Substitutions in a minibinder against a bacterial STAS domain-containing protein

The target was a bacterial STAS domain-containing protein, possibly a single domain of it, with this sequence: MTKNLDNEGLRSIVENYDFFFIDLWGVVHNGIKLHENAIEALNEISNAKKNYVLLTNAPRPNKNVKIFLEKMGMDKSIFEKVYTSGEAALNYLIKNYSNDKFYHIGPPRDFDLFLDFKENKKENIDECSFFLCTGLFDKYDQDLNYYKELLNSFISKKMICTNPDLIVDRGEKREFCAGSVAMVFEKMGGQVVYFGKPFPEVYNQSIDKNKKKILAIGDNLNTDIKGANNMNYDSMIIVNGIHKEEIQKDGIDKVSKNYQVLVNFMQSELKW

The starting minibinder had this sequence: MDEKEEYILSLKEKYNSDDLIDMARAIKDGDTVASLIKKFPSLREVFRDGFFVFLIDQIDDEELQKYINILRS

Predicted complex (target, then binder):
Amino acid sequence: MTKNLDNEGLRSIVENYDFFFIDLWGVVHNGIKLHENAIEALNEISNAKKNYVLLTNAPRPNKNVKIFLEKMGMDKSIFEKVYTSGEAALNYLIKNYSNDKFYHIGPPRDFDLFLDFKENKKENIDECSFFLCTGLFDKYDQDLNYYKELLNSFISKKMICTNPDLIVDRGEKREFCAGSVAMVFEKMGGQVVYFGKPFPEVYNQSIDKNKKKILAIGDNLNTDIKGANNMNYDSMIIVNGIHKEEIQKDGIDKVSKNYQVLVNFMQSELKW
Amino acid sequence: MDEKEEYILSLKEKYNSDDLIDMARAIKDGDTVASLIKKFPSLREVFRDGFFVFLIDQIDDEELQKYINILRS
Repeated sequence: MTKNLDNEGLRSIVENYDFFFIDLWGVVHNGIKLHENAIEALNEISNAKKNYVLLTNAPRPNKNVKIFLEKMGMDKSIFEKVYTSGEAALNYLIKNYSNDKFYHIGPPRDFDLFLDFKENKKENIDECSFFLCTGLFDKYDQDLNYYKELLNSFISKKMICTNPDLIVDRGEKREFCAGSVAMVFEKMGGQVVYFGKPFPEVYNQSIDKNKKKILAIGDNLNTDIKGANNMNYDSMIIVNGIHKEEIQKDGIDKVSKNYQVLVNFMQSELKW
Repeated sequence: MDEKEEYILSLKEKYNSDDLIDMARAIKDGDTVASLIKKFPSLREVFRDGFFVFLIDQIDDEELQKYINILRS
């Protein structure tokens, strides 16, 4: 049974945890402005001598997101704690593929992920030892069969996937994400390493391995909460997020069962 | 072609060049995201991926002028 902390605040449980993973979008900001109560809660976590990471599924390096947050008015002491799925993928590439050639699958504008490795990008798959998948080519963004045809002769090559989502809605249009290409590749027998919640790599790279009691806070059951479940962390859902209407209609216990996740705590918004 | 130039050219095809130039200057002047959205509502989608803000913030004045010249051409 999920415990509601709206009256008691995050402060009531902070001493039970060594470390916090905290989502950005829908929790700390809305893309235009910061949520003041969330910022206060982050400062109070630090005042309690606890550490946290602002963990976000952004296919951009940390510094891109940090600059955006700075322009939104976030204090440096807070935005320095950002860790993105893009950064996790880059660190994995540095450690494991620093001299290897890669074939990029995704729109040209995703080049910010591999600026430091752009000389390793090749236009011929035969010259490449792995795929870097950030999304779909603009020309073939509705055609998963194109990727099946492109990749079927190369299933022995590893794929690095920087966005595990299958789809995204942009207004009225539903679009495929990198995860859909990765799924096609896996179905053909290829091996994929995913970077992004709910997959473990983004968590494993962003925390000191000595931390024991961890709380993950976010508004998304399929990423923030499921990621916590996968990692055996405790979880808190922020209700005034992407599931707001579902939770208001059916209650958190029913909604969490439908998503096949366990939620320990809830708040309407992140606050101390 | 430089990927940054290709990106700038792609924006030129979709958005008003004067607005893009004015927005780039506002970013250099330290405007917040809220101020930028208020001043340039037609460029809202440019803000959402964050890349334009990042790109403009990271380049020096010489490179900024280069992209301004591309937008004006």

All structures and effects on binding described here were computed rather than measured, and may be mistaken.

The first variant changed binder phenylalanine 54 to valine. In helix 5, the phenylalanine had rested against Lys63, Asn64 and Ile67 of a target helix. Predicted affinity increased, and the variant became the running best. Val54 still touched Asn64 and Ile67 but exchanged Lys63 for Phe68, while binder Tyr7 gained a contact with target Pro108. The compact, branched side chain probably fitted this helical surface better than the ring had.

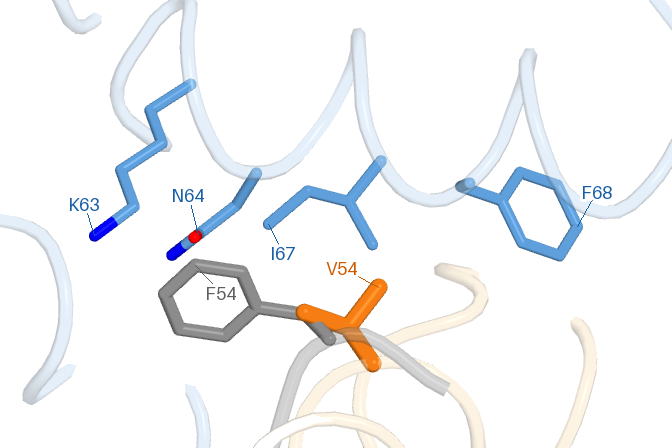
Phenylalanine 54 (gray) to valine (orange), with target Lys63, Asn64, Ile67 and Phe68 in blue. These views use one predicted model apiece and draw its polar contacts as dashes; a bond that most other predictions lack is treated as absent in the text.

Next, arginine 48 in binder helix 4 was changed to phenylalanine. The arginine had formed a salt bridge with target Glu175 and lain against Arg170, sharing a backbone hydrogen bond with it, although its charge was close to those of target Arg109 and Arg170. The variant scored below the running best and was dropped. Phe48 met target Gly31, Ile32 and Gly171, and binder Val54 lost touch with Phe68. Relief from repulsion apparently did not repay the lost polar bonds.

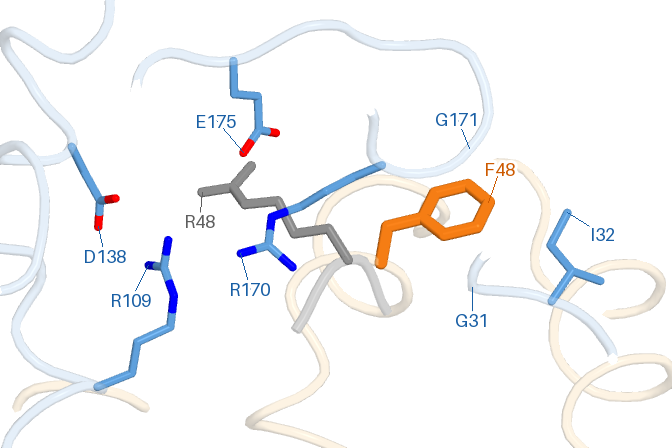
Arginine 48 to phenylalanine, with target Gly31, Ile32, Arg109, Arg170, Gly171 and Glu175.

The third variant combined two binder substitutions, aspartate 49 to threonine in helix 4 and valine 53 to isoleucine in helix 5. The aspartate had made salt bridges to target Arg109 and Arg170, and the valine had touched target Lys71. The pair was computed to be unfavorable, and neither was kept. Thr49 touched Arg109 but formed no salt bridge, while Ile53 stayed against Lys71. Removing a negative charge beside the arginines was the likelier cause, but the substitutions were not tested apart.

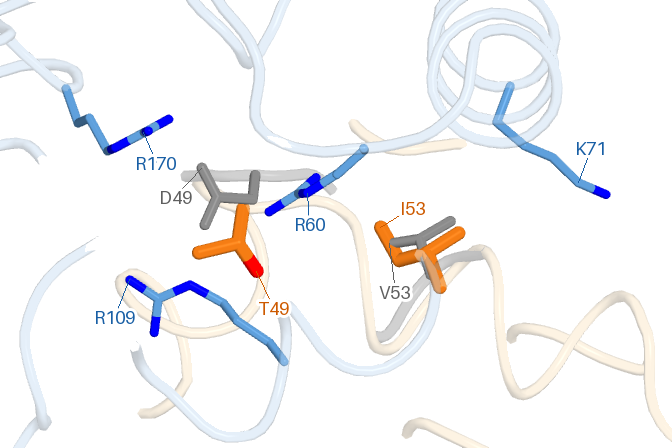
Aspartate 49 to threonine and valine 53 to isoleucine, with target Arg60, Lys71, Arg109 and Arg170.

In binder helix 5, phenylalanine 51 was then changed to serine. Its ring had lain against target Arg109, Phe111 and Asp112. Predicted affinity increased greatly, and serine joined Val54 in the running best. Ser51 made a hydrogen bond to the backbone of Arg109. Elsewhere, binder Glu3 reached target Phe114, and binder Val33 made a backbone hydrogen bond with target Lys71. A small hydroxyl group plausibly suited this charged patch better than a bulky ring, which could not satisfy the backbone there.

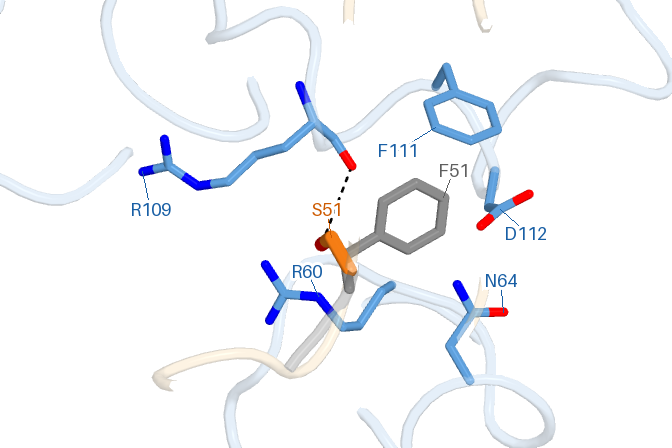
Phenylalanine 51 to serine, with target Arg60, Asn64, Arg109, Phe111 and Asp112.

The fifth variant changed glutamate 45 to aspartate, at a position in binder helix 4 that had no consistent contact with the target. It scored about level with the running best and was not adopted. Asp45 only grazed target Lys173, so shortening the side chain while keeping its charge probably altered little.

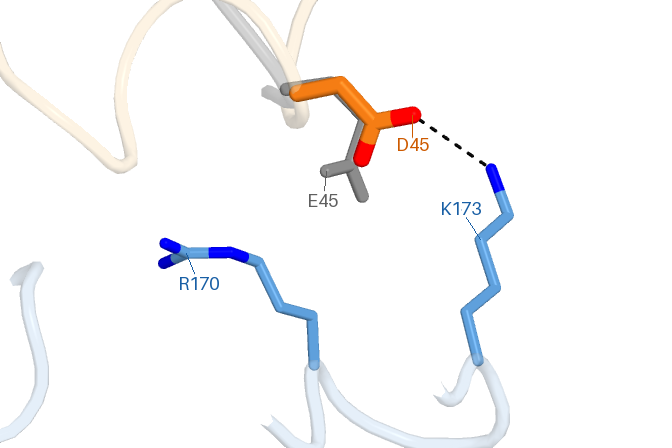
Glutamate 45 to aspartate, with target Arg170 and Lys173.

Glutamate 6, which touched target Pro108 from binder helix 1, was changed to valine. Predicted affinity was essentially unchanged, and the glutamate stayed. Val6 touched the same proline, suggesting that this contact did not depend on charge.

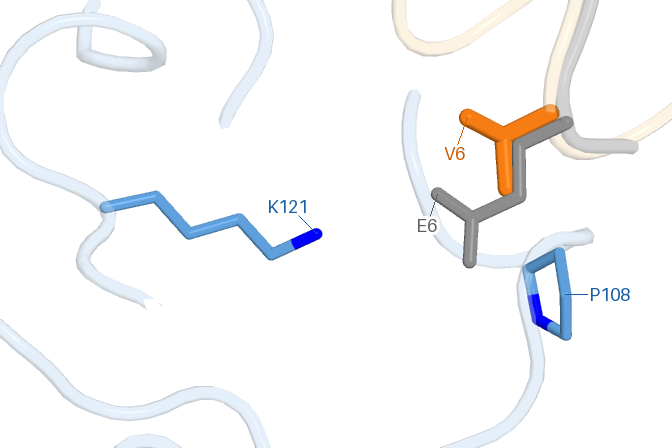
Glutamate 6 to valine, with target Pro108 and Lys121.

The neighboring binder residue, tyrosine 7, was changed to serine. The tyrosine had spanned target Pro108, Arg109 and Phe111. This substitution was expected to hurt considerably and was discarded. Ser7 reached only Phe111, and binder Ser51 lost its hydrogen bond to the Arg109 backbone. The broad ring seemed to be needed to cover this stretch of the target.

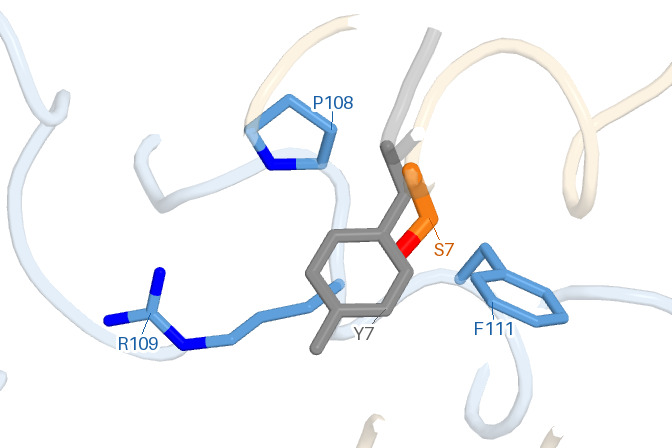
Tyrosine 7 to serine, with target Pro108, Arg109 and Phe111.

The eighth variant changed binder valine 53, which leaned on target Lys71, to tyrosine. Predicted affinity decreased, so valine was retained. Tyr53 still touched Lys71, but the backbone hydrogen bond between that lysine and binder Val33 disappeared. The larger side chain may have disturbed the close approach of the two chains without finding a new partner.

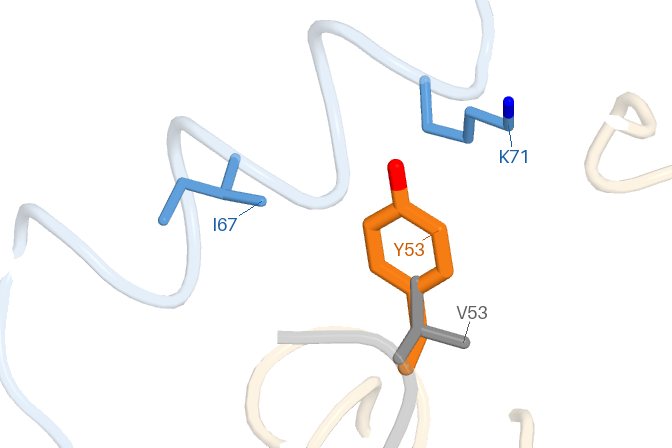
Valine 53 to tyrosine, with target Ile67 and Lys71.

At the same contact with target Lys71, binder valine 53 was also changed to glutamate. The result scored far below the running best and was set aside. Although an acid might have paired with the lysine, Glu53 made no lasting contact with the target. Binder Val33 also lost its backbone bond to Lys71 and its contact with target Met72. Position 53 apparently preferred a compact nonpolar group, perhaps lying along the hydrocarbon part of the lysine.

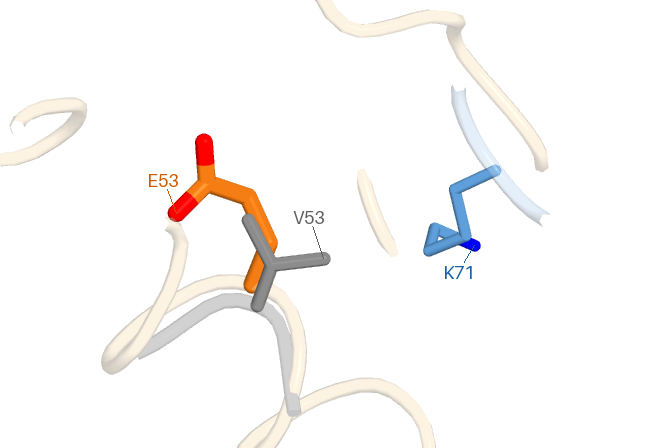
Valine 53 to glutamate, with target Lys71.

The substitution of binder arginine 48 to phenylalanine was repeated, now with Ser51 present. The arginine had still been bonded to target Glu175 and Arg170, near the like charge of Arg109. The change was again computed to be unfavorable and was not kept. This time Phe48 settled against target Trp25 and Gly31. Binder Phe47 gained contact with target Phe68, and binder Asp49 gained contact with Arg109 and a salt bridge to Arg170. However, binder Val33 lost Phe68 and its backbone bond to Lys71. These losses, together with the arginine's own bonds, seemed to outweigh the gains.

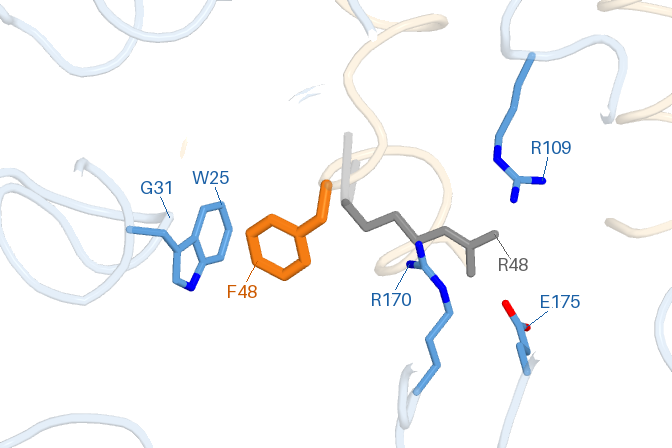
Arginine 48 to phenylalanine, with target Trp25, Gly31, Arg109, Arg170 and Glu175.

Another variant changed binder arginine 48, the partner of target Arg170 and Glu175, to tyrosine. It scored below the running best, which kept its arginine. Tyr48 merely brushed target Trp25, Asn30, Gly31 and Ile32, and binder Val33 again lost its backbone bond to Lys71. With or without a hydroxyl, an aromatic ring appeared to be a poor replacement for the long, flexible, polar side chain.

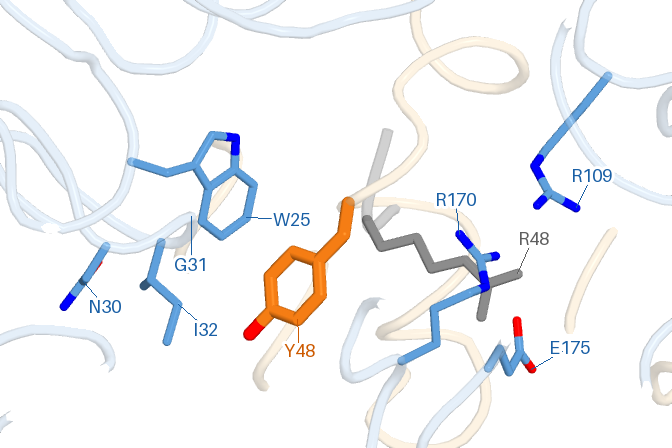
Arginine 48 to tyrosine, with target Trp25, Asn30, Gly31, Ile32, Arg170 and Glu175.

Binder tyrosine 7, lying across target Pro108, Arg109 and Phe111, was then changed to methionine. Predicted affinity decreased sharply, and tyrosine remained. Met7 touched only Arg109. In the same helix, Glu3 lost target Phe114 and a salt bridge to Lys121, and Glu6 lost Pro108. A new salt bridge from binder Glu45 to target Arg170 and a contact from binder Arg48 to target Trp25 did not compensate. Taken with the serine variant, this suggested that the shape of tyrosine mattered, and that a flexible hydrophobic chain was not enough.

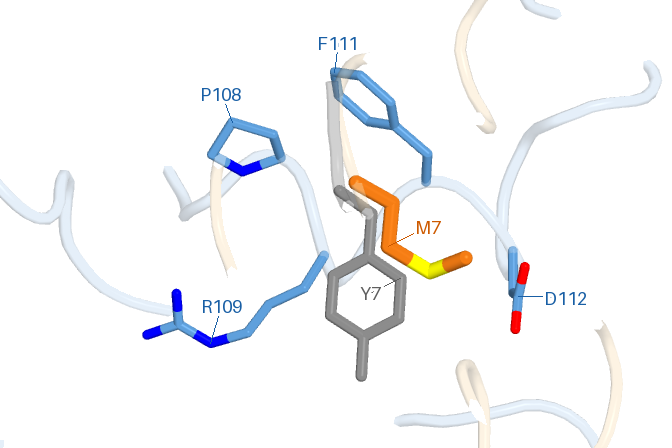
Tyrosine 7 to methionine, with target Pro108, Arg109, Phe111 and Asp112.

The thirteenth variant paired glutamate 3 to proline in binder helix 1 with phenylalanine 47 to valine in helix 4. The glutamate had touched target Phe111 and Phe114 and formed a salt bridge with Lys121, while the phenylalanine had only skimmed target Phe68. Together the substitutions were expected to help greatly, and both entered the running best. Pro3 gave up the salt bridge but nestled against target Phe111, Phe114, Leu115 and Lys118, whereas Val47 remained in faint contact with Phe68. Binder Asp2 gained a salt bridge to target Lys118, and binder Asp49 a backbone hydrogen bond to target Arg60. Binder Arg48 bonded to the backbone of target Asn30 and no longer rested on Arg170. Proline is well tolerated at the start of a helix, and its nonpolar ring may have suited this largely hydrophobic patch, but neither substitution could be credited alone.

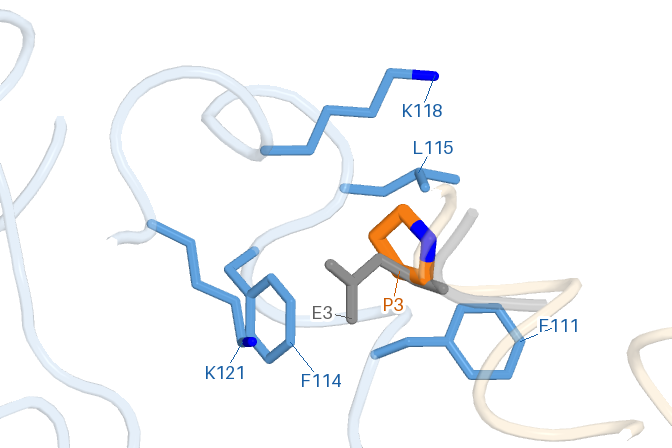
Glutamate 3 to proline, with target Phe111, Phe114, Leu115, Lys118 and Lys121.

In the loop between binder helices 4 and 5, glycine 50 was changed to tryptophan. The glycine had made only glancing contact with target Arg60 and Phe68. The substitution was computed to be unfavorable and was left out. Trp50 reached target Trp25, His29, Val65 and Phe68, and binder Val53 also gained Phe68. But binder Arg48 lost contact with target Ile32, and binder Asp49 lost a salt bridge to Arg60. Making room for the large ring probably displaced its neighbors.

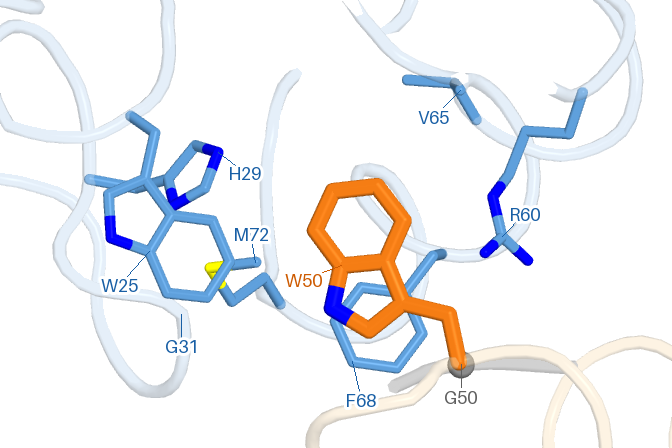
Glycine 50 to tryptophan, with target Trp25, His29, Arg60, Val65 and Phe68.

The best design overall was the thirteenth variant, carrying Pro3, Val47, Ser51 and Val54. It scored far above the starting design, and its interface was predicted with confidence. Its sequence was: MDPKEEYILSLKEKYNSDDLIDMARAIKDGDTVASLIKKFPSLREVVRDGSFVVLIDQIDDEELQKYINILRS

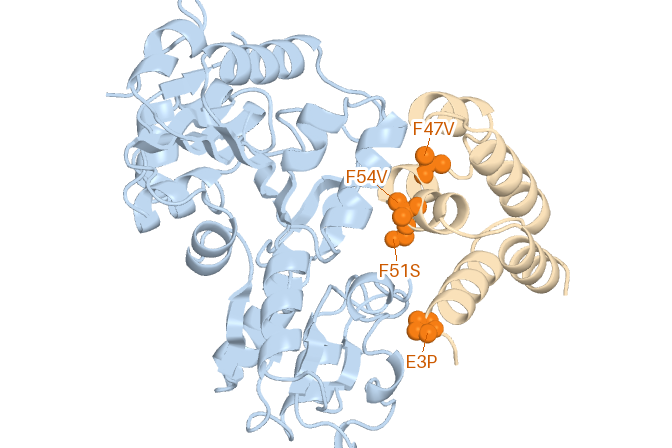
The final complex, with the target in pale blue, the binder in pale orange and the side chains that differ from the start as orange spheres.

The predictions favored a binder that covered the target surface from Pro108 to Lys118 with helix 1. Tyrosine was strongly preferred to serine or methionine at binder position 7, and proline was favored at 3, though tested only alongside valine at 47. Against the target helix bearing Ile67, Phe68 and Lys71, they favored compact nonpolar side chains, with valines at binder positions 53 and 54 and with Val33 close enough for a backbone hydrogen bond. Near the target's arginines and loop backbones, they favored polar binder residues: arginine at 48, serine at 51 and probably aspartate at 49. Binder positions 6 and 45 tolerated the changes tried. The predictions argued against aromatic rings at binder positions 48, 50, 51, 53 and 54, even where a ring added contacts, and strongly against glutamate at 53, despite the nearby lysine.